# Reading a Nanobody Interface on the YlqD Protein, Mutation by Mutation

Target, the YlqD protein from Eubacteriales: MLKITRPVLVKVRVTDGYKKNLAQELQESIARLELELRQLELQARKLEEMAKKNPGGVQAALVQLEQEKQKRLDKRLELLDNIKEIGRLPNGSEVLQGKVESIVDVQVGDDWRKLMSAEVVIKDGRVVEIRSPKPEVDHD

Starting binder, a nanobody: QVQLVESGGGLVQVGGSLRLSCVVSGSSFFLSTAGWYRQAPGKRREMVADIYPLDRTDYAGSVKGRFTISRDNAKKTSYLQMNNVKPEDTGVYYCRLVRDRDYWGQGTQVTVSS

The two are predicted to dock like this:
């Protein structure tokens, strides 16, 4: 009898509570980006005023600020789109969230694929199902 | 429908670097798990790296510290940065996307030469 470790996939079942919590996380990230955008806009105004007094002295800094602003605008659009996708998730669907390891005993005659195929399903913070997953990598 | 297209494979010298990309089309990428697997001749396909929702990562022990998986949700692209490559890294690299089911790319060859 031999003890080995095996992977266990961690899946989360989508609920209204899961969607709400995830959307709140993304909304908080958007709020942080909007604060950063305000700071970049203020910095850009200061540089533009300096450029009026000393033309040509700040052009590289203005280009860099615009690039930093555009990065944050692009990320904000991504997060807004992700919030829309959360709303479209079917309740009862599953999201692969991670992987943990378990210890199991190996005996002569054990089914190797079954030993190496395990999943847990979490719903609203509780384990609601333990299963042996179907082989995912065995394609012809 | 859903397609995964790998690119960036090729010949690389021992100790060198290579970056693989996987572009996903026909599917939502957000809340999916993306991954990279590899298969050497005569061996089974093995996990190299996974990136889960909210960007948690997991690596095979043989590549930990040398390879980095990342993703760009807006471009629907996952990346595998391979640094300090070794001859044992030679194989066909497949991208994987896990959503309602598993989706696989057709693979890109990586060959590490001495």
């Amino acid at each position: 009898m031999l003890k080995i470790t095996r992977p266990v996939l961690v899946k989360v079942r989508v609920t209204d509570g899961y969607k709400k919590n995830l959307a709140q996380e993304l909304q908080e990230s958007i709020a942080r980006l909007e604060l950063e955008l305000r700071q970049l806009e203020l910095q850009a105004r200061k540089l533009e005023e300096m450029a009026k007094k000393n033309p040509g002295g700040v052009q590289a800094a203005l280009v860099q600020l615009e690039q930093e602003k555009q990065k944050r605008l692009d990320k904000r659009l991504e997060l807004l789109d992700n919030i829309k996708e959360i709303g479209r998730l079917p309740n009862g669907s599953e999201v692969l969230q991670g992987k943990v390891e378990s210890i199991v005993d190996v005996q002569v005659g054990d089914d190797w694929r079954k030993l190496m195929s395990a999943e847990v399903v979490i719903k609203d913070g509780r384990v609601v199902e333990i299963r042996s997953p179907k082989p995912e990598v065995d394609h012809d | 429908q859903v397609q995964l297209v790998e690119s960036g494979g090729g010949l690389v010298q021992v100790g060198g670097s290579l970056r693989l990309s996987c572009v996903v089309s026909g599917s939502s990428f957000f809340l999916s798990t993306a991954g990279w697997y590899r298969q050497a001749p005569g061996k089974r396909r093995e996990m190299v790296a996974d990136i889960y929702p909210l960007d948690r990562t997991d690596y095979a022990g043989s590549v930990k510290g040398r390879f980095t998986i990342s993703r760009d949700n807006a471009k629907k692209t996952s990346y595998l940065q391979m640094n300090n490559v070794k001859p044992e890294d030679t194989g066909v690299y497949y991208c994987r996307l896990v959503r309602d089911r598993d989706y696989w790319g057709q693979g890109t060859q990586v060959t590490v030469s001495s």

Residues are numbered sequentially along each chain as shown. The site on the target combines helix surface (Leu22, Leu26, Glu78, Asn82, Glu85, Ile86), the loop residue Leu89 and a strand running from Val95 to Lys99. It is greasy in patches, with acidic residues around them. In the starting binder, CDR1 places Phe30 and Leu31 on the helices and Leu89, CDR2 lays Tyr52 and Pro53 along the strand, and Asp58 pairs with target Lys99. CDR3 adds little beyond Val98 on target Leu96.

Structures and outcomes here are all computed; no experiment has tested them. Each mutant is compared with the template, the best design so far.

## 1. L31V/L54R/R56N

True or false: with L31V/L54R/R56N in CDR1 and CDR2, the binder no longer binds the target as well as the template.

Result: False; it is predicted to bind better, and all three mutations enter the template. Arg54 now forms a salt bridge with target Glu25, which Leu54 barely reached. Opposite charges plausibly help here, though the mutations came together. Val31 keeps target Leu89 but gives up Leu22, and Asn56 has no steady contact, much like Arg56 before it.

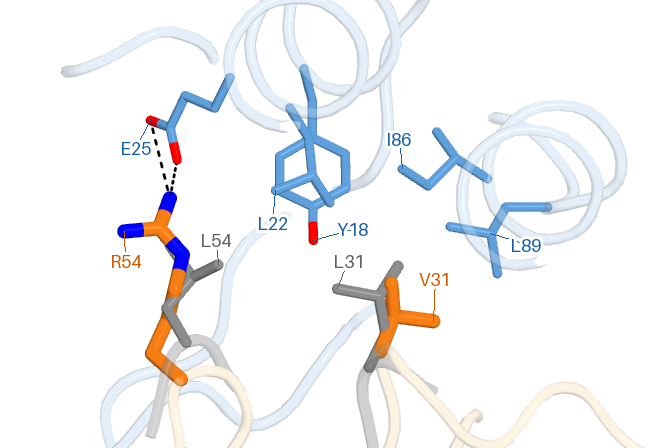
L31V and L54R near target Leu22, Glu25 and Leu89, with the old side chains in gray, the new ones in orange and the target's residues in blue. Here and below, any dashes link polar atoms that lie close in one sampled model; the description keeps to bonds found in a majority of the models.

## 2. P53L/D55G/D100Q/D102S

Predict the outcome of P53L/D55G in CDR2 and D100Q/D102S in CDR3 on complex formation with the target.

Result: Complex formation is predicted to be favoured, and the four mutations join the template. Leu53 leaves target Gln97, where Pro53 sat, and packs on Leu22, a greasy partner that suits it. Ser102 hydrogen-bonds to target Glu136, where Asp102 had no steady contact. Gln100 only grazes Ser93 and Glu94, and position 55 touches nothing before or after. Asp58 loses its salt bridge with target Lys99, so the gain is not uniform.

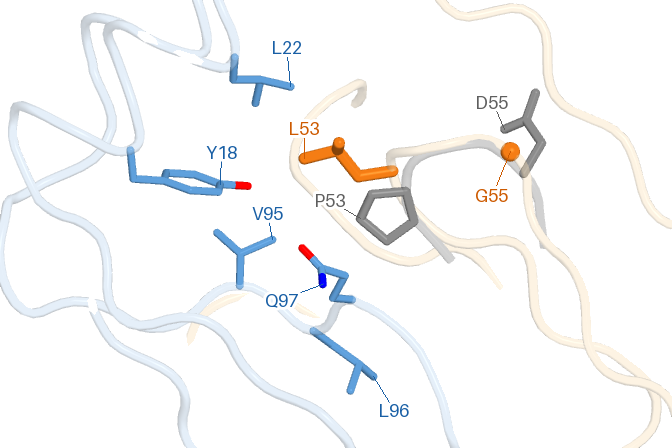
P53L and D55G, with target Leu22, Val95, Leu96 and Gln97.

## 3. F30M/R101Q/S102K

Could F30M in CDR1, with R101Q/S102K in CDR3, tighten the binder's hold on the target?

Result: No, it is predicted to weaken binding by a wide margin; the template stays as it was. Phe30 packs on target Leu26, Asn82 and Ile86, and its backbone bonds to Glu85. Met30 still packs nearby but loses Leu26 and that backbone bond. Lys102 does gain a salt bridge with target Glu136, while Gln101 loses a faint touch there. The new charge pair evidently doesn't make up for the losses.

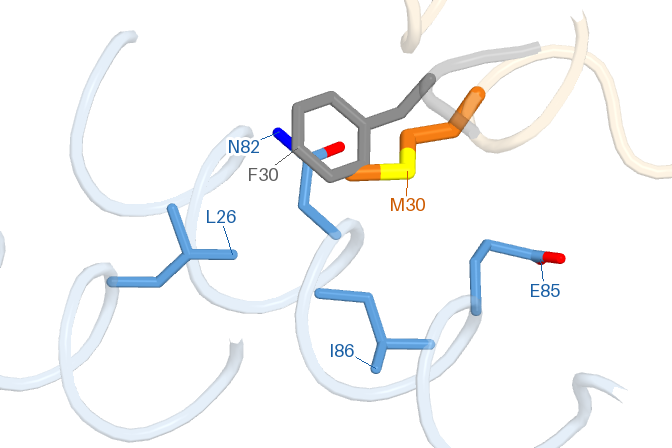
F30M beside target Leu26, Asn82, Glu85 and Ile86.

## 4. Y52D/L53Q/S102E

True or false: with Y52D/L53Q in CDR2 and S102E in CDR3, the binder no longer binds the target as well as the template.

Result: True; it is predicted to bind far less well, and the template is unchanged. Tyr52 lies across target Leu96, Gln97 and Gly98, Leu53 packs on Leu22, and Ser102 bonds to Glu136. The mutant's modelled position is too uncertain for its contacts to be read. One likely factor is that Asp52 and Gln53 put polar groups where the template has an aromatic ring and a greasy side chain.

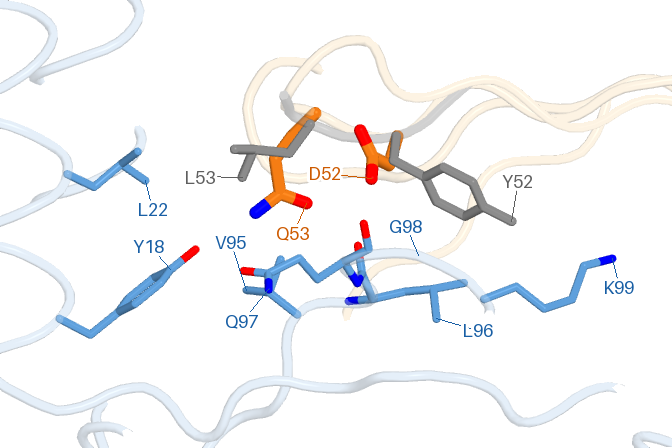
Y52D and L53Q laid onto the earlier design's pose, near target Leu22, Leu96, Gln97 and Gly98.

## 5. F30A/V31Y/Y103K

Predict the outcome of F30A/V31Y in CDR1 and Y103K in CDR3 on complex formation with the target.

Result: Complex formation is predicted to be strongly disfavoured, so none of these is kept. Phe30 fills the space by target Leu26, Asn82 and Ile86, and Val31 packs on Glu85, Ile86 and Leu89. Tyr103 has no steady contact to lose. No reliable arrangement emerges for the mutant, but Ala30 is probably too small to replace the ring.

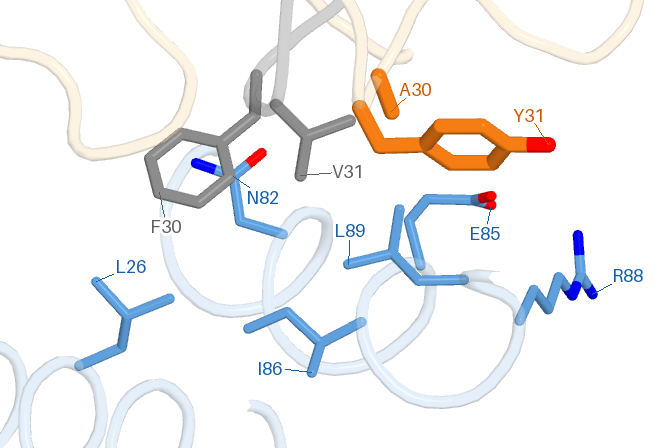
F30A and V31Y, with target Leu26, Asn82, Ile86 and Leu89.

## 6. S28Q/V31N/Q100R

Could S28Q/V31N in CDR1, with Q100R in CDR3, improve the way the binder holds the target?

Result: No, binding is predicted to drop greatly, and the template carries on unaltered. Ser28 packs on target Glu85, Val31 on Glu85, Ile86 and Leu89, and Gln100 only brushes Ser93 and Glu94. The model does not settle on a placement for the mutant. Polar Asn31 is presumably a poorer match than valine for target Ile86 and Leu89.

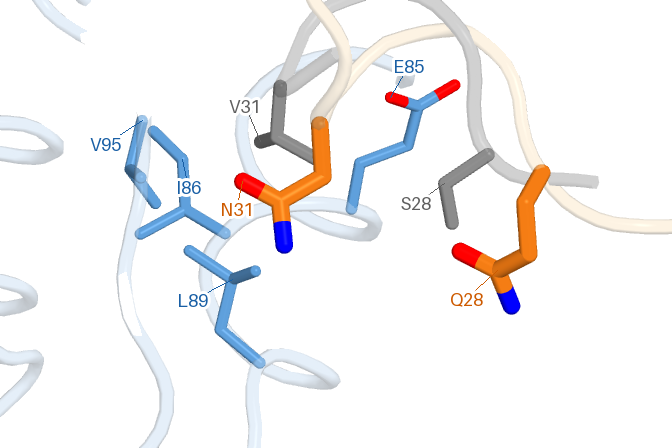
S28Q and V31N laid onto the earlier design's pose, near target Glu85, Ile86 and Leu89.

## 7. F30I/L53P/S102R

True or false: with F30I in CDR1, L53P in CDR2 and S102R in CDR3, the binder no longer binds the target as well as the template.

Result: True; the predicted loss is large, and the template stays put. The whole binder shifts on the target. Ile30 keeps Leu26 and Ile86 but not Asn82, and Pro53 moves from Leu22 to Leu96 and Gln97. Arg102 forms a salt bridge with target Glu136, and Asp58 regains one with Lys99. Extra charge pairs, it seems, don't offset the disturbed CDR1, whose backbone bonds to Glu85 disappear.

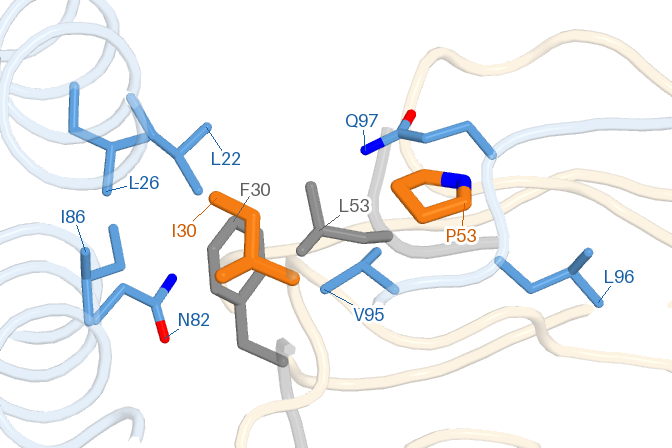
F30I and L53P, with target Leu22, Leu26, Ile86, Leu96 and Gln97.

## 8. N56F/D58E/S102D

Predict the outcome of N56F/D58E in CDR2 and S102D in CDR3 on complex formation with the target.

Result: Complex formation is predicted to be much less favourable, and no mutation is adopted. In the template, Asn56 now bonds to the backbone of target Gln97; Phe56 finds no steady partner. Glu58 still packs on Lys99 and adds a salt bridge. Asp102 loses the bonds to target Glu136, as expected when two negative charges face each other.

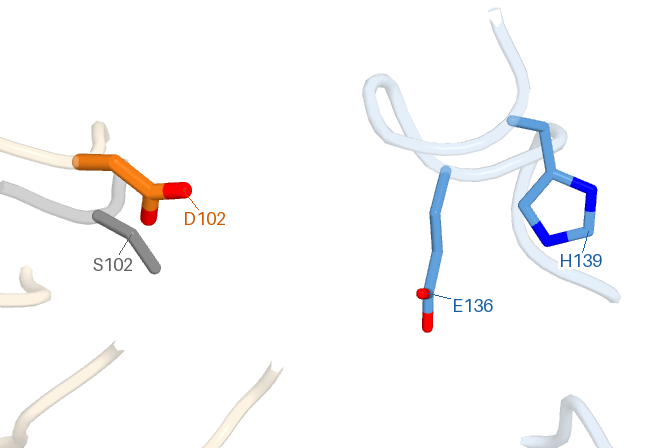
S102D near target Glu136 and His139.

## 9. S28A/D58G/Q100G/S102F

Could S28A in CDR1, D58G in CDR2 and Q100G/S102F in CDR3 improve the binder's grip on the target?

Result: No, it is predicted to cut binding severely, so the template is retained. Ala28 barely meets target Glu85, Gly58 lets go of Lys99, and Gly100 keeps only a faint touch on Glu94. Phe102 swaps the bonds to Glu136 for packing on His139. Binder Arg96 also loses its salt bridge with Glu136. Contacts thin out at several points, and no single mutation can be blamed.

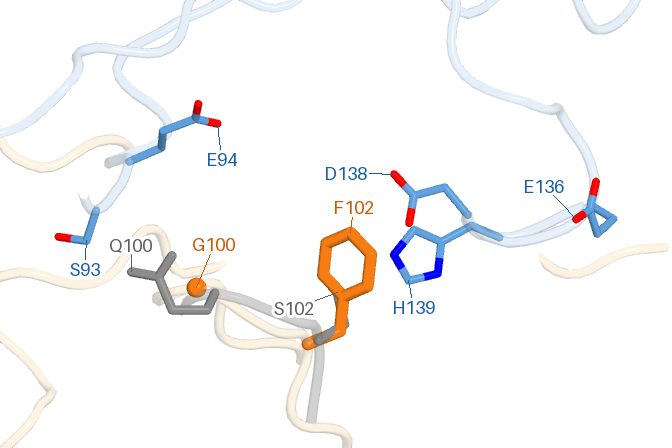
Q100G and S102F, with target Ser93, Glu94, Glu136 and His139.

## 10. Q100K/S102A/Y103N

True or false: with Q100K/S102A/Y103N in CDR3, the binder no longer binds the target as well as the template.

Result: False; it is predicted to bind about equally well, which is no reason to replace the template. Ala102 cannot make the side-chain hydrogen bond that Ser102 makes to target Glu136, and only grazes it. Lys100 and Asn103 have no steady contact. Binder Arg99 gains bonds to Ser93 and the backbone of Glu94, which may compensate.

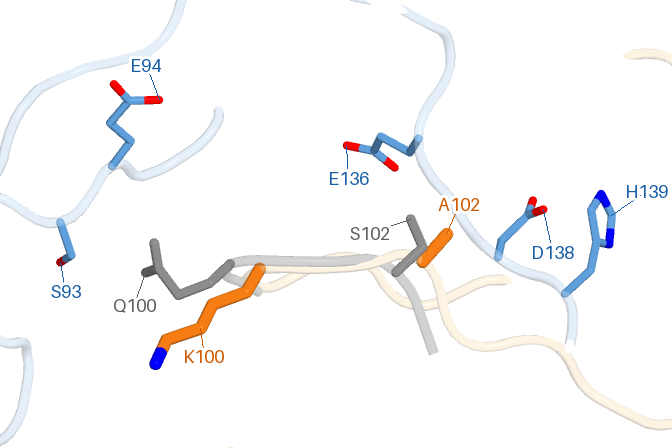
Q100K and S102A, with target Ser93, Glu94 and Glu136.

## 11. S28Y/F30I/Y103N

Predict the outcome of S28Y/F30I in CDR1 and Y103N in CDR3 on complex formation with the target.

Result: Complex formation is predicted to be heavily disfavoured; the template is untouched. Tyr28 packs on target Leu89, and its backbone bonds to Glu85. Ile30 still packs on Leu26, Asn82 and Ile86, but the backbone bonds from residues 29, 30 and 31 to Glu85 are gone. New salt bridges from Asp58 and Lys76 don't rescue it. The contacts only partly explain so large a drop.

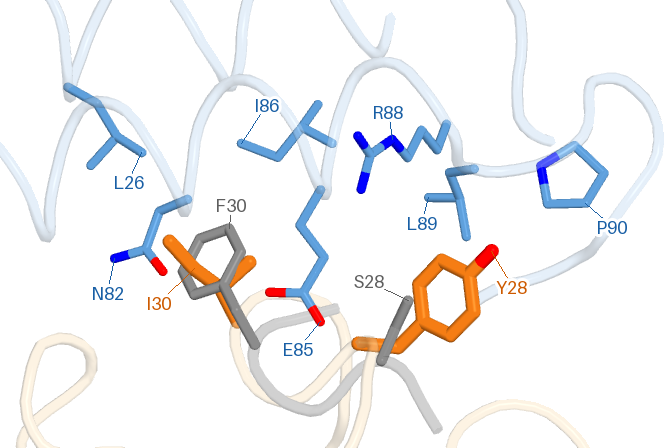
S28Y and F30I near target Leu26, Asn82, Glu85, Ile86 and Leu89.

## 12. S28I/Y52D/S102A

Could S28I in CDR1, Y52D in CDR2 and S102A in CDR3 help the binder hold the target?

Result: No, it is predicted to cost a great deal of binding, and the template remains. Ser28 packs on target Glu85, Tyr52 covers Leu96, Gln97 and Gly98, and Ser102 bonds to Glu136. The mutant has no dependable modelled pose. Swapping the broad ring of Tyr52 for a small charged group is a plausible contributor.

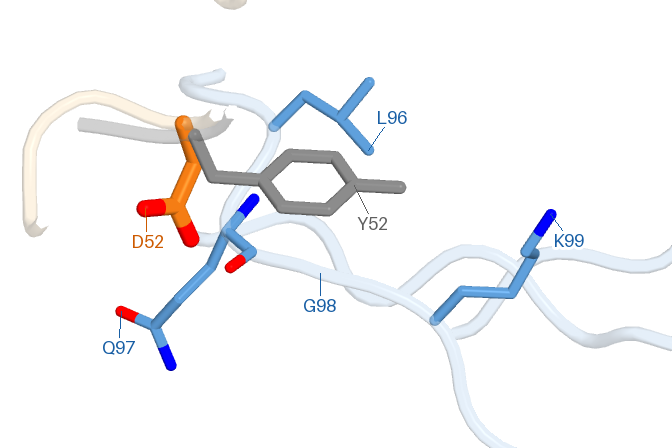
Y52D laid onto the earlier design's pose, near target Leu96, Gln97 and Gly98.

## 13. R54L/N56I/R99K

True or false: with R54L/N56I in CDR2 and R99K in CDR3, the binder no longer binds the target as well as the template.

Result: True; binding is predicted to be far weaker, and the template keeps its residues. Leu54 packs on target Gln97, but without a charge it cannot keep the salt bridge with Glu25. Ile56 loses the hydrogen bond to the backbone of Gln97, and Lys99 loses a faint touch on Glu94. Asp58 regains its salt bridge with target Lys99, to no visible benefit.

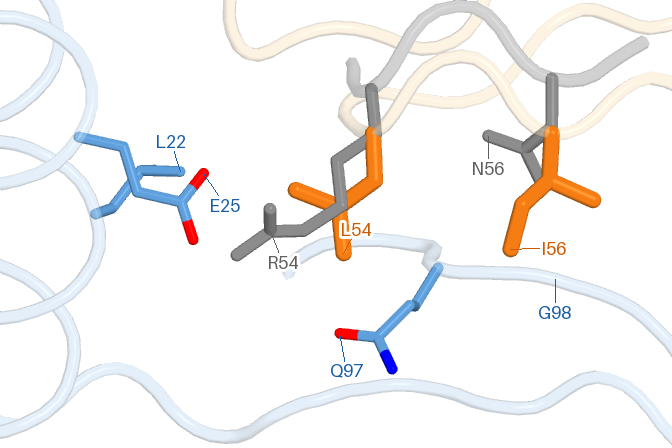
R54L and N56I, with target Glu25 and Gln97.

## 14. F30S/R96H/V98I

Predict the outcome of F30S in CDR1 and R96H/V98I in CDR3 on complex formation with the target.

Result: Complex formation is predicted to be far less favourable, and the template stands. Ser30 barely meets target Asn82 and Glu85, probably being too small and polar to replace Phe30 against Leu26 and Ile86. His96 loses the salt bridge that Arg96 makes with Glu136. Ile98 grazes Leu96 just as Val98 does.

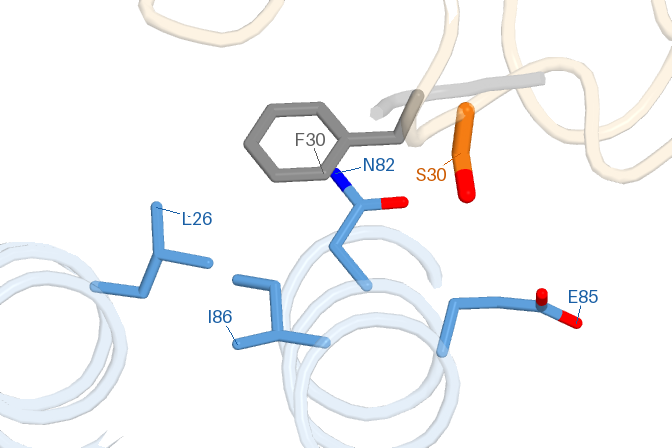
F30S beside target Leu26, Asn82, Glu85 and Ile86.

## 15. S28A/L53F/Y103G

Could S28A in CDR1, L53F in CDR2 and Y103G in CDR3 raise the binder's affinity for the target?

Result: No, affinity is predicted to fall sharply, so nothing carries over. Phe53 keeps target Leu22 and adds Val95, while Ala28 only skims Glu85 and position 103 stays out of contact. Yet Val31 loses its contacts with Glu85 and Ile86. Why they are lost is not clear from the contacts.

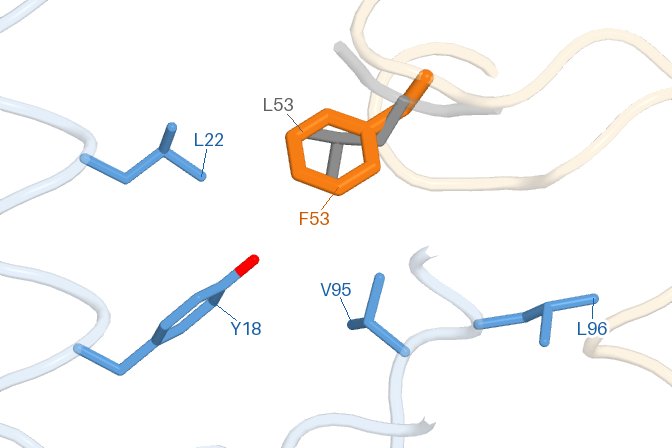
L53F near target Leu22 and Val95.

## 16. S28G/Y52M/R101T/S102A

True or false: with S28G in CDR1, Y52M in CDR2 and R101T/S102A in CDR3, the binder no longer binds the target as well as the template.

Result: True; it is predicted to bind much less well, and the template holds. Met52 still packs on target Leu96 and Gly98 but drops Gln97, perhaps because it lacks the flat ring of tyrosine. Gly28 bonds to Glu85 through its backbone, while Thr101 and Ala102 have no steady contact. Thr33 also loses its bond to the backbone of Leu96.

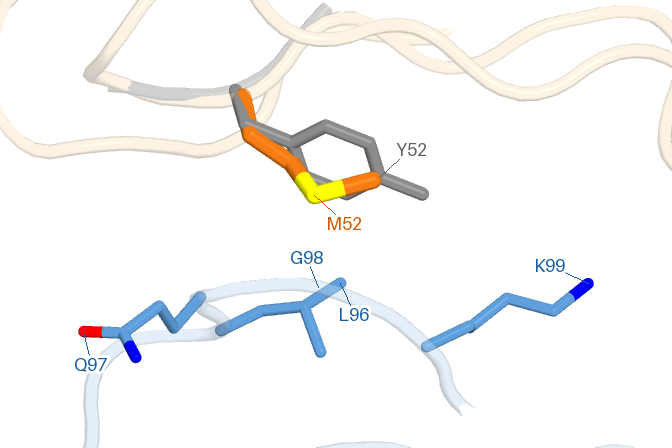
Y52M, with target Leu96, Gln97 and Gly98.

## 17. S28D/V98I/R99L

Predict the outcome of S28D in CDR1 and V98I/R99L in CDR3 on complex formation with the target.

Result: Complex formation is predicted to be favoured, and all three mutations pass into the template. Asp28 forms a salt bridge with target Arg88, a likely help, although it also sits close to the like charge of Glu85. Leu99 lightly touches Leu89 and Glu94, and Ile98 grazes Leu96 as valine did. The share owed to each mutation is unknown.

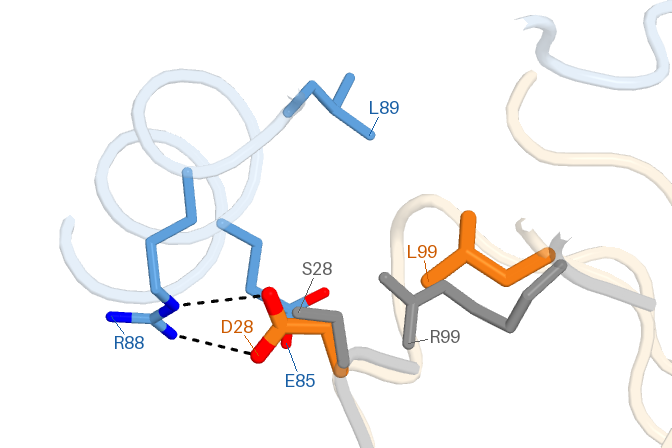
S28D and R99L, with target Glu85, Arg88 and Leu89.

## 18. D28G/L53M/L99F/S102R

Could D28G in CDR1, L53M in CDR2 and L99F/S102R in CDR3 help the binder stay on the target?

Result: No, the mutant is predicted to bind less well, and the template is kept. Gly28 has no side chain to pair with target Arg88. Met53 still packs on Leu22, Phe99 packs on Leu89, and Arg102 forms a salt bridge with Glu136. Those contacts don't prevent the loss, which comes with missing backbone bonds from Phe29 and Val31 to Glu85.

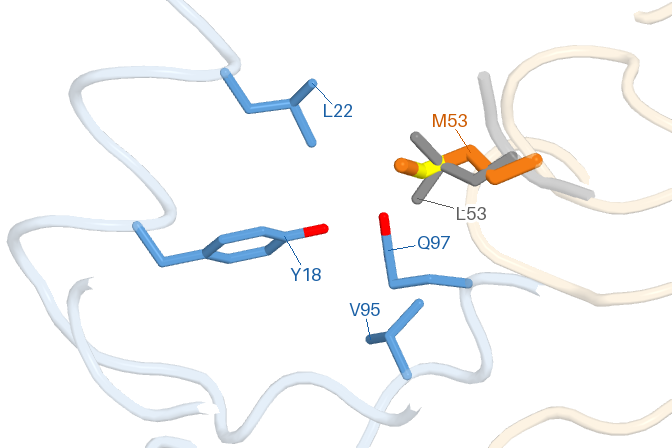
L53M near target Leu22, Val95 and Gln97.

## The best design

The best design is the template formed in mutant 17, predicted to be far better than the starting binder: QVQLVESGGGLVQVGGSLRLSCVVSGSDFFVSTAGWYRQAPGKRREMVADIYLRGNTDYAGSVKGRFTISRDNAKKTSYLQMNNVKPEDTGVYYCRLILQRSYWGQGTQVTVSS

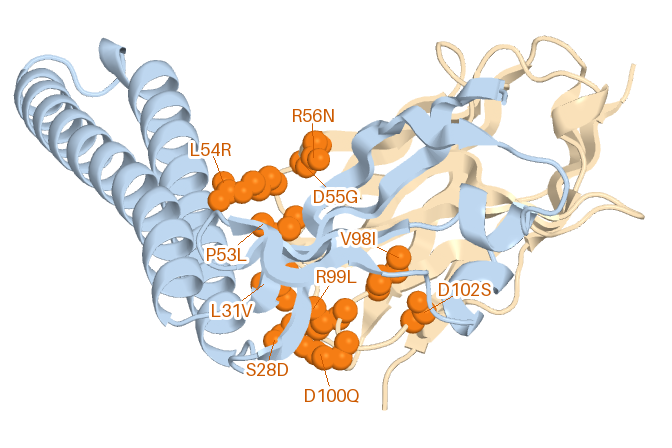
The whole final complex, with the target in pale blue, the binder in pale orange and the side chains that differ from the start as orange spheres.

## What this target wants from a binder

The predictions favor an aromatic Phe30 against target Leu26, Asn82 and Ile86: Met, Ala, Ile and Ser there all appeared in mutants predicted to be much weaker. They favor compact, greasy Val31 beside Ile86 and Leu89, Tyr52 along the strand, and Leu53 on Leu22. Other residues tried at these places since then fared worse, though always alongside further mutations.

Charge and polarity matter at the edges. Arg54 suits target Glu25, Asn56 suits the backbone of Gln97, and Asp28 can pair with Arg88. Asp58 is best left alone, since both replacements came in mutants predicted to be much weaker.

In CDR3, Ser102 can give way to alanine in one setting without predicted loss, so its bond to Glu136 may be dispensable. Charged or bulky replacements for it appeared only in mutants predicted to be weaker, even when they gained a salt bridge. The broad caution is against trading the greasy core, or the CDR1 backbone bonds to Glu85, for an extra charge pair at the rim.